Researcher: The binder covers a surface of helices, strands and loops on a type II toxin-antitoxin system RelE/ParE family toxin, where hydrophobic side chains lie among charged ones.

The target sequence is: MSGEYQTLDFTVTFLETFAAKDFAAADRKAILKALRLLDMNEQHPSLRVHKLEGDRAGSWSASASASASLRLVFERVGERRKRLLTCSKHYDR

The starting design, a 72-residue minibinder, is: SNKMSKEDKEILIEMAQANIKFLMNEKEDLLQEYKEVKGKDKELGKETFDEAKRKVRHAKALQKGIKKIEAA

This is the structural model for those sequences.
Amino acid sequence: MSGEYQTLDFTVTFLETFAAKDFAAADRKAILKALRLLDMNEQHPSLRVHKLEGDRAGSWSASASASASLRLVFERVGERRKRLLTCSKHYDR
Amino acid sequence: SNKMSKEDKEILIEMAQANIKFLMNEKEDLLQEYKEVKGKDKELGKETFDEAKRKVRHAKALQKGIKKIEAA
């Protein structure tokens, strides 16, 4: 595993939501940091990776901030890849 | 305004470009597999080729996404 971002699989939707969302600069930096960490060590406790339930069943969440107000939503593809679906500031669900 | 900084654009673009490279490597592997199976199993050959095409379409879509990031 010599290169960075080897486990991340991006979607057009993720790229568009990151670029088009009204994130503060600090939020964007936190999300980028979380993406790097998710690629390097998805078990890192700060990410709080967990399965989503309900209408998002089958997807997973990672936190991009200590307060968990910034989230990455992804799905697993095979054993090692994570397909990034959206990034968002806290939704109640 | 909350415009994306040049540094953040470059980081996200680097991540997306790594994904494009991975997709194109997968496409090459699938095309090699296609060549090996197309004369033995026509249906598997078609599925393999279609999967390679999906990888290319995904990579092209990411390239368009990168251009949107550059303009943001």
């Amino acid at each position: 595993m010599s290169g960075e971002y080897q486990t991340l699989d991006f979607t057009v939707t993720f790229l568009e939501t990151f670029a088009a969302k009204d994130f503060a600069a600090a939020d964007r930096k936190a999300i980028l940091k979380a993406l790097r960490l998710l690629d390097m060590n998805e078990q890192h406790p700060s990410l709080r990776v967990h399965k989503l339930e309900g209408d998002r069943a089958g997807s997973w969440s990672a936190s991009a901030s200590a307060s968990a107000s910034l989230r990455l939503v992804f799905e697993r593809v095979g054993e090692r890849r994570k397909r990034l679906l959206t990034c968002s500031k806290h939704y109640d669900r | 305004s909350n415009k994306m900084s040049k540094e953040d654009k470059e980081i996200l673009i680097e991540m997306a470009q790594a994904n494009i490279k991975f997709l194109m490597n997968e496409k090459e592997d699938l095309l090699q597999e296609y060549k090996e199976v197309k004369g033995k199993d026509k249906e598997l050959g078609k599925e393999t080729f279609d999967e390679a095409k999906r990888k290319v379409r995904h990579a092209k879509a990411l390239q368009k996404g990168i251009k949107k990031i550059e303009a943001a």

Modeller: The binder meets that surface with an N-terminal loop and two helices. Every structure and outcome we discuss is computed, so the effects are plausible but unconfirmed by measurement. Each mutant is compared with the parent, the best binder design so far.

Researcher: Compare Ile11 to Tyr, in the binder's first helix, with the parent. Which binds more tightly?

Modeller: The parent, by a wide predicted margin. Ile11 rests against target Leu32. Tyrosine keeps that contact and adds hydrogen bonds to target Tyr5 and Arg36, so the contacts don't explain the loss. The ring may be awkward to accommodate.

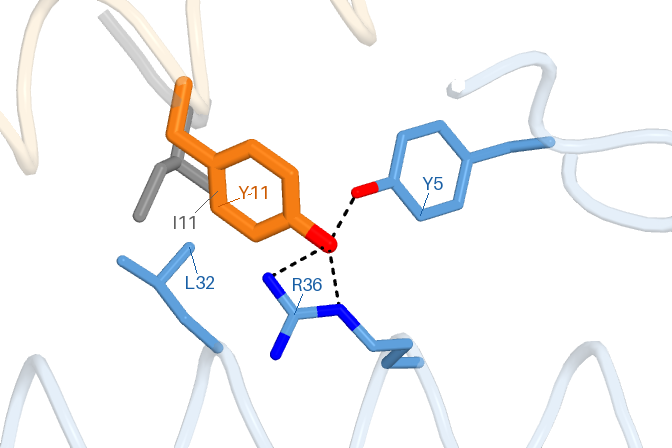
Binder Ile11 (gray) to Tyr (orange), with target Tyr5, Leu32 and Arg36 in blue. Each close-up shows one of several predicted models, with close polar atoms joined by dashes; only those that persist from model to model count as bonds in the text.

Researcher: Do Met15 to Glu and Leu23 to Glu, both in that helix, undermine the parent?

Modeller: Yes, severely, in the prediction. Met15 lies against target Tyr5, Phe10, Leu32 and Leu35, while Leu23 only grazes target Asp9. The mutant cannot be placed reliably, so its contacts are unknown. Charge in a hydrophobic patch is a likely cause, but either change could contribute.

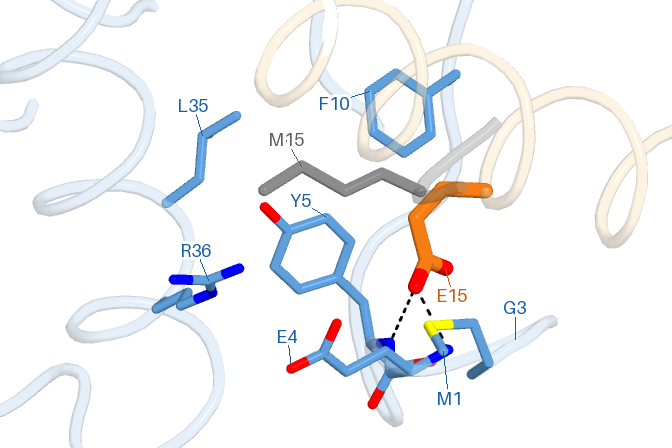
Met15 to Glu, with target Tyr5, Phe10 and Leu35.

Researcher: Does Met4 to Pro, in the N-terminal loop, hurt or help?

Modeller: It helps predicted binding greatly, and this mutant becomes the parent. Methionine touches target Phe18, Ala19 and Arg28; proline keeps Arg28. Elsewhere, binder Leu12 gains target Phe10, and binder Ala18 gains target Tyr5. A compact, less flexible residue may let the neighbouring helix settle better.

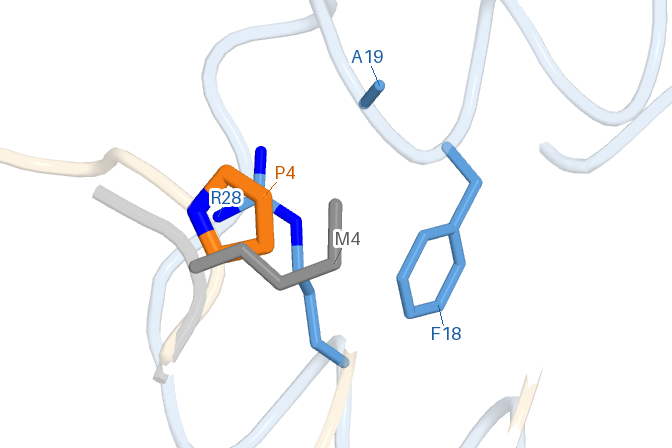
Met4 to Pro, with target Phe18, Ala19 and Arg28.

Researcher: Does the Ala16 to Val mutant bind less well than this parent?

Modeller: No, it is predicted to bind better, and the change is kept. Alanine, in the first helix, scarcely reaches target Phe10 and Leu15. Valine sits against both, probably filling a small hydrophobic gap with its extra methyl groups.

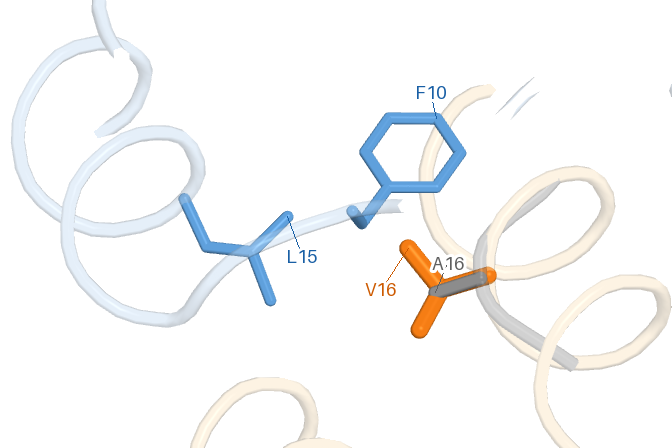
Ala16 to Val, with target Phe10 and Leu15.

Researcher: Is binding up, down or flat after Ile11 to Glu?

Modeller: Flat, as modelled, so Ile11 stays. Glutamate still touches target Leu32 and adds a salt bridge to target Arg36, but binder Glu7 loses its bridge to target Lys29. Gain and loss may cancel.

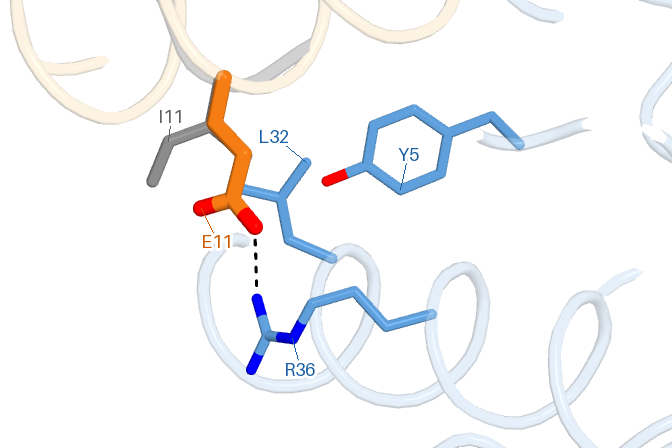
Ile11 to Glu, with target Tyr5, Leu32 and Arg36.

Researcher: How would you class Asn19 to Gln: stronger, weaker or unchanged?

Modeller: Much weaker, by prediction. From the first helix, Asn19 hydrogen bonds to Asp9 and the Phe10 backbone in a target strand. Glutamine keeps the backbone bond but loses the one to Asp9, and binder Glu14 and Ala18 come away from target Tyr5. The longer amide seems to fit the spacing poorly.

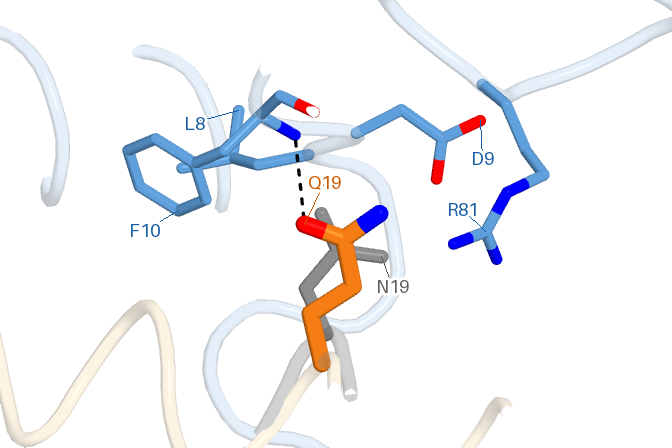
Asn19 to Gln, with target Leu8, Asp9, Phe10 and Arg81.

Researcher: Which binds more tightly, the parent or a mutant with Met15 to Glu alone?

Modeller: The parent is expected to, by far. Glutamate still meets target Tyr5 and Phe10, and hydrogen bonds to the Tyr5 backbone, but gives up target Leu32 and Leu35. That bond probably cannot repay the cost of burying a charge. This change is damaging even with binder Leu23 intact.

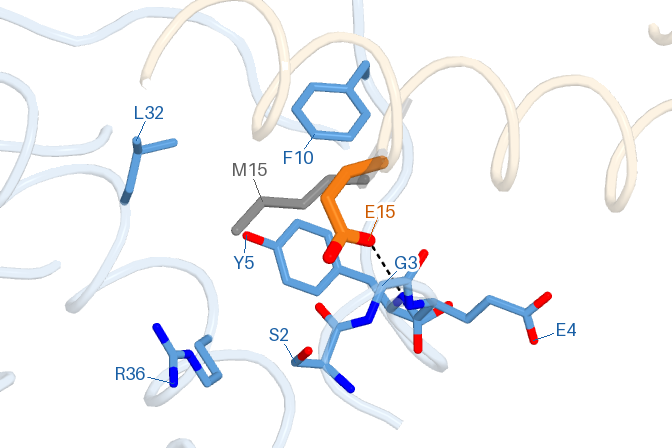
Met15 to Glu, with target Tyr5, Phe10 and Leu32.

Researcher: Do Leu12 to Tyr and Ile69 to Val together undermine what the parent does well?

Modeller: Yes, predicted binding falls. Leu12, in the first helix, nestles among target Phe10, Leu15, Phe18 and Leu32; tyrosine keeps these and reaches target Leu35. In the second helix, the shorter Val69 nearly loses target Leu15. Crowding or lost packing could be responsible, and the pair doesn't separate them.

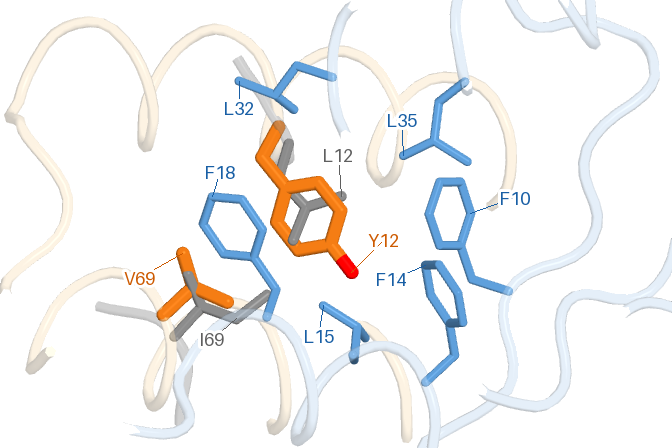
Leu12 to Tyr and Ile69 to Val, with target Phe10, Leu15, Phe18, Leu32 and Leu35.

Researcher: Do Gly39 to Asp and Gln63 to Glu, one in each helix, hurt or help?

Modeller: Neither, according to the prediction, so the parent stays. These positions make no lasting contact with the target before or after, which probably leaves the new charges facing water.

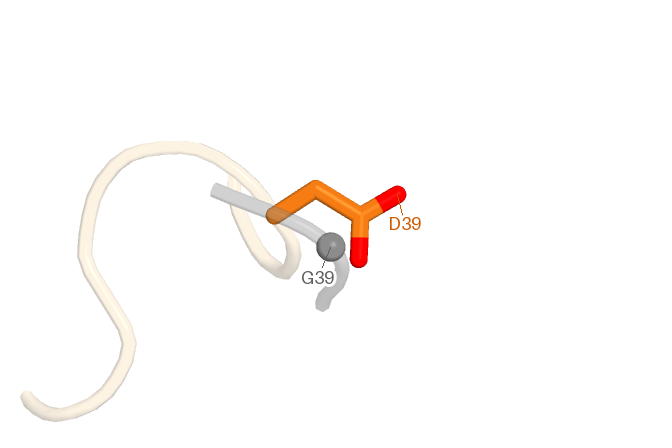
Gly39 to Asp, with no target residue close enough to show.

Researcher: Does a mutant with Pro4 to Val and Met15 to Ile bind less well?

Modeller: No, it is predicted to bind about as well, and isn't carried forward. Val4 touches target Ala19 and Arg28, as proline does in this parent. Ile15 keeps target Tyr5 and Phe10 but loses Leu32 and Leu35, while binder Lys3 gains a backbone hydrogen bond to target Arg28. Both changes may be tolerated, or one may offset the other.

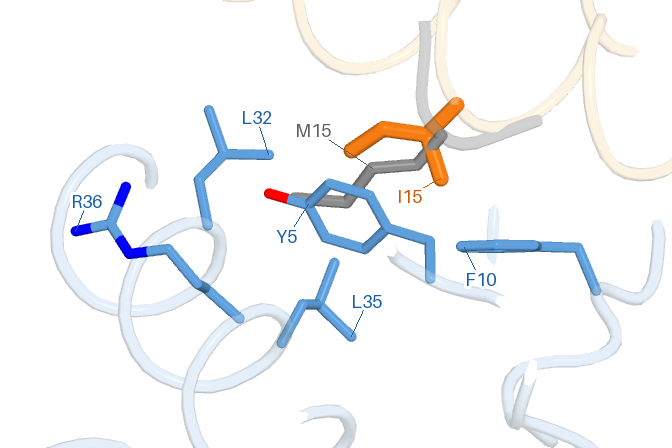
Met15 to Ile, with target Tyr5, Phe10, Leu32 and Leu35.

Researcher: Up, down or flat after Ser1 to Asp?

Modeller: Predicted binding is flat, and serine stays. At the binder's tip it only brushes target Asp22, and aspartate finds no steady partner, so there seems little to lose.

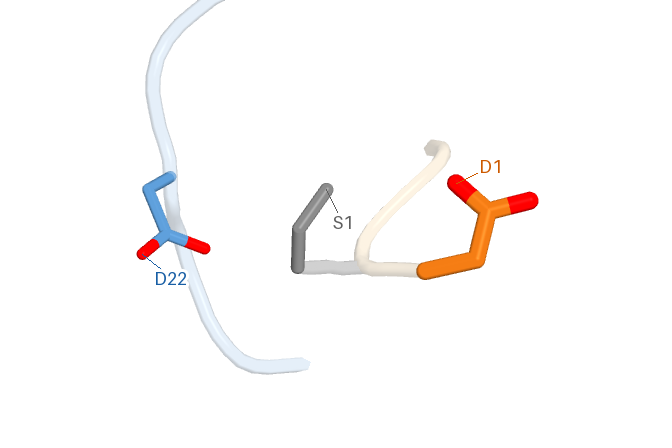
Ser1 to Asp, with target Asp22.

Researcher: Does Glu36 to Lys give a stronger binder, a weaker one or no difference?

Modeller: No computed difference, so it isn't kept. Neither side chain engages the target from this part of the first helix, presumably why reversing the charge matters so little.

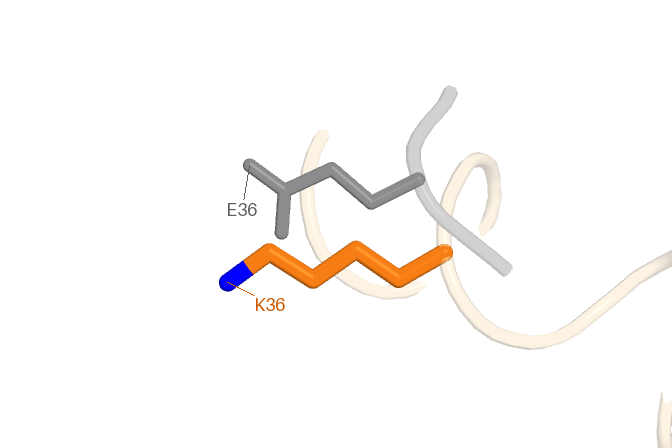
Glu36 to Lys, with no target residue near enough to draw.

Researcher: Compare Val16 to Trp with the parent. Which binds more tightly?

Modeller: The parent, and the predicted gap is large. Tryptophan still contacts target Phe10 and Leu15, but the binder shifts position: its Leu12 loses target Leu32, and its Pro4 loses target Ala19. A space that suits valine better than alanine is apparently too small for an indole ring.

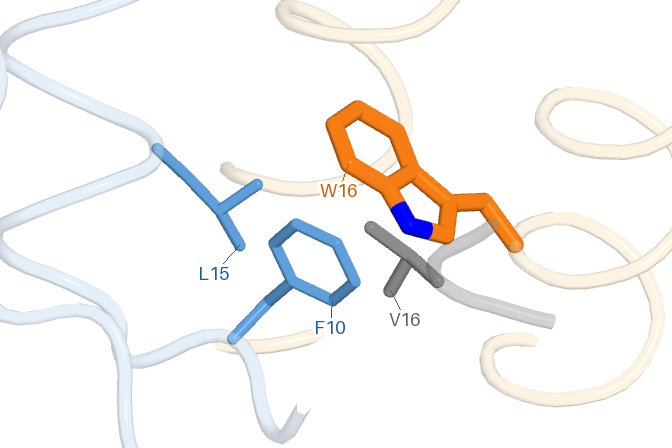
Val16 to Trp, with target Phe10 and Leu15.

Researcher: Does Ser1 to Arg undermine the parent?

Modeller: No, it keeps pace in the prediction, without replacing it. Arginine loses serine's faint contact with target Asp22. Binder Asn2 gains a hydrogen bond to that aspartate, and binder Glu26 a salt bridge to target Arg81, with no evident net benefit.

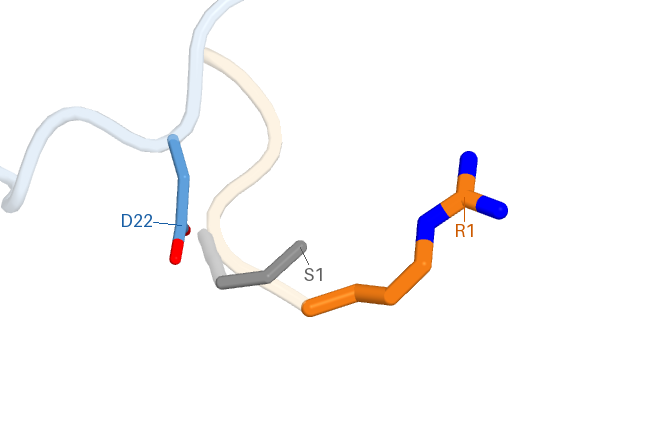
Ser1 to Arg, with target Asp22.

Researcher: Does Ile11 to Val hurt or help?

Modeller: Neither, as modelled, so isoleucine remains. Both side chains rest on target Leu32, suggesting that the smaller one is enough for this contact.

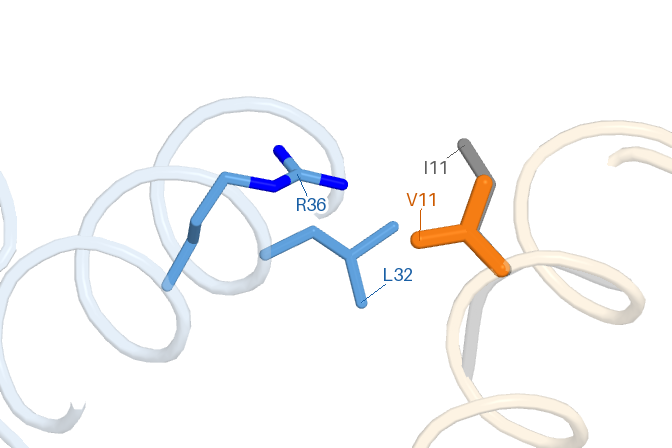
Ile11 to Val, with target Leu32 and Arg36.

Researcher: Does the Ser1 to Glu mutant bind less well?

Modeller: No, it is expected to bind just as well, and the parent stands. A glancing contact with target Asp22 gives way to one with target Lys21. This tip appears indifferent to charge.

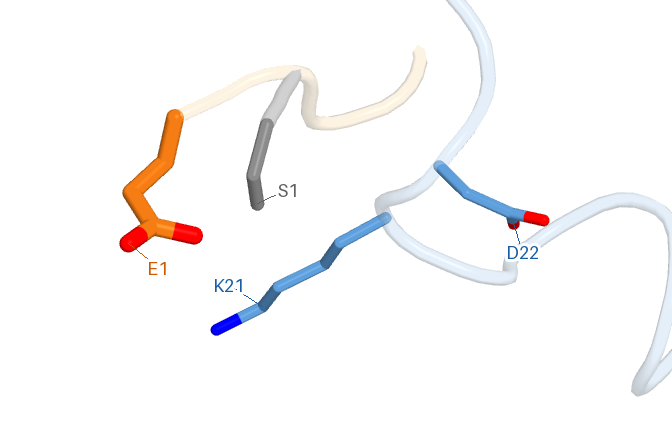
Ser1 to Glu, with target Lys21 and Asp22.

Researcher: Is binding up, down or flat after Glu14 to Asp, in the first helix?

Modeller: Flat in the prediction, so Glu14 stays. Glutamate leans on target Tyr5 but sits near the like charge of target Glu4. Aspartate avoids that neighbour while almost losing Tyr5, possibly an even trade.

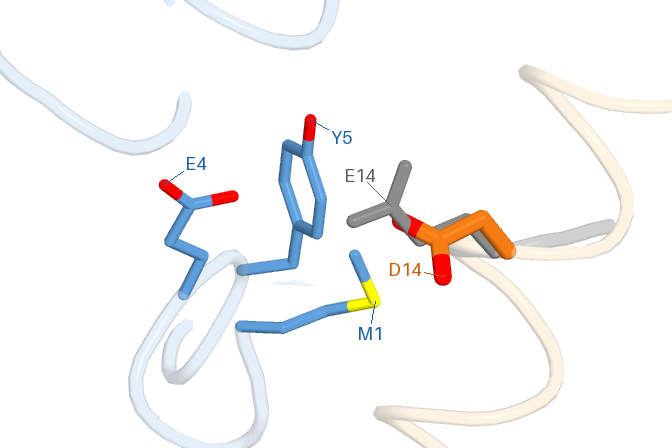
Glu14 to Asp, with target Met1, Glu4 and Tyr5.

Researcher: How would you class Lys3 to Ser with Ile69 to Leu: stronger, weaker or unchanged?

Modeller: Stronger, by prediction, and both are kept. In the loop, Ser3 makes a backbone hydrogen bond to target Arg28, which lysine only skims. Leu69 trades packing against target Leu15 for light contact with target Phe18 and Ala19, and binder Val16 also loses Leu15. The hydrogen bond may help, but neither change can be credited alone.

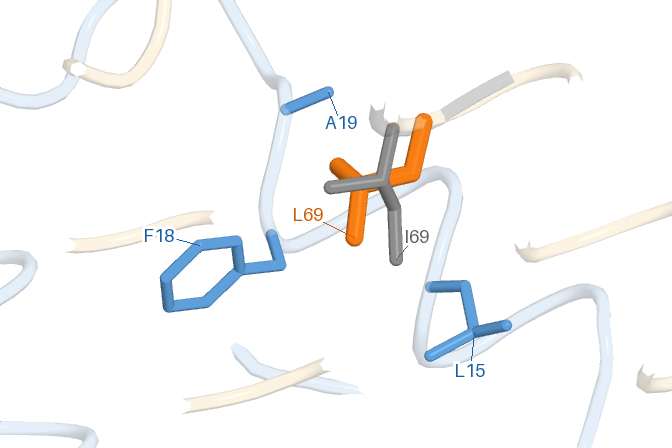
Ile69 to Leu, with target Leu15, Phe18 and Ala19.

Researcher: Which design is best overall?

Modeller: The one carrying Lys3 to Ser, Met4 to Pro, Ala16 to Val and Ile69 to Leu. It is predicted to bind far better than the start, with a confidently modelled interface.

Its sequence is: SNSPSKEDKEILIEMVQANIKFLMNEKEDLLQEYKEVKGKDKELGKETFDEAKRKVRHAKALQKGIKKLEAA

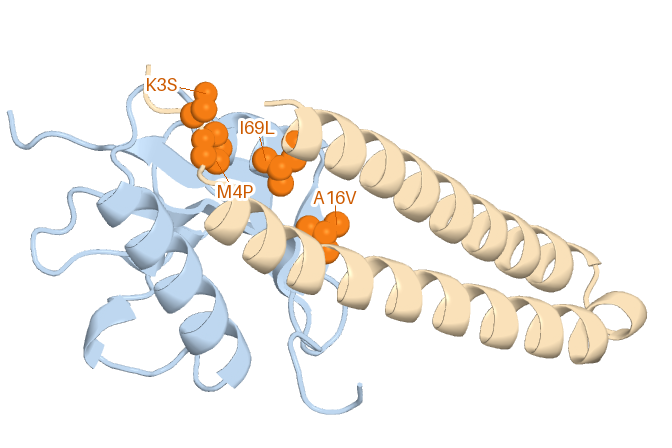
The final complex, with the target pale blue, the binder pale orange and the changed side chains as orange spheres.

Researcher: What does this target want from a binder?

Modeller: The predictions favor well-sized hydrophobic side chains over target Tyr5, Phe10, Leu15, Phe18, Leu32 and Leu35, supplied by binder Leu12, Met15 and Val16. Beside them, binder Asn19 and His58 hydrogen bond to the target strand, and binder Glu7 and Asp8 pair with target Lys29, though of those four only Asn19 is probed by a mutant. The loop does best with a compact residue such as proline at position 4 and backbone hydrogen bonds to target Arg28; Ser3 and Leu69 are favored as a pair.

In the binder, the predictions argue against glutamate at 15, glutamine at 19, and large aromatic rings at 11, 16 and possibly 12. Position 11 accepts valine or glutamate, and the charges tried at 1, 36, 39 and 63 make little difference. Fit appears to matter more here than simply adding contacts.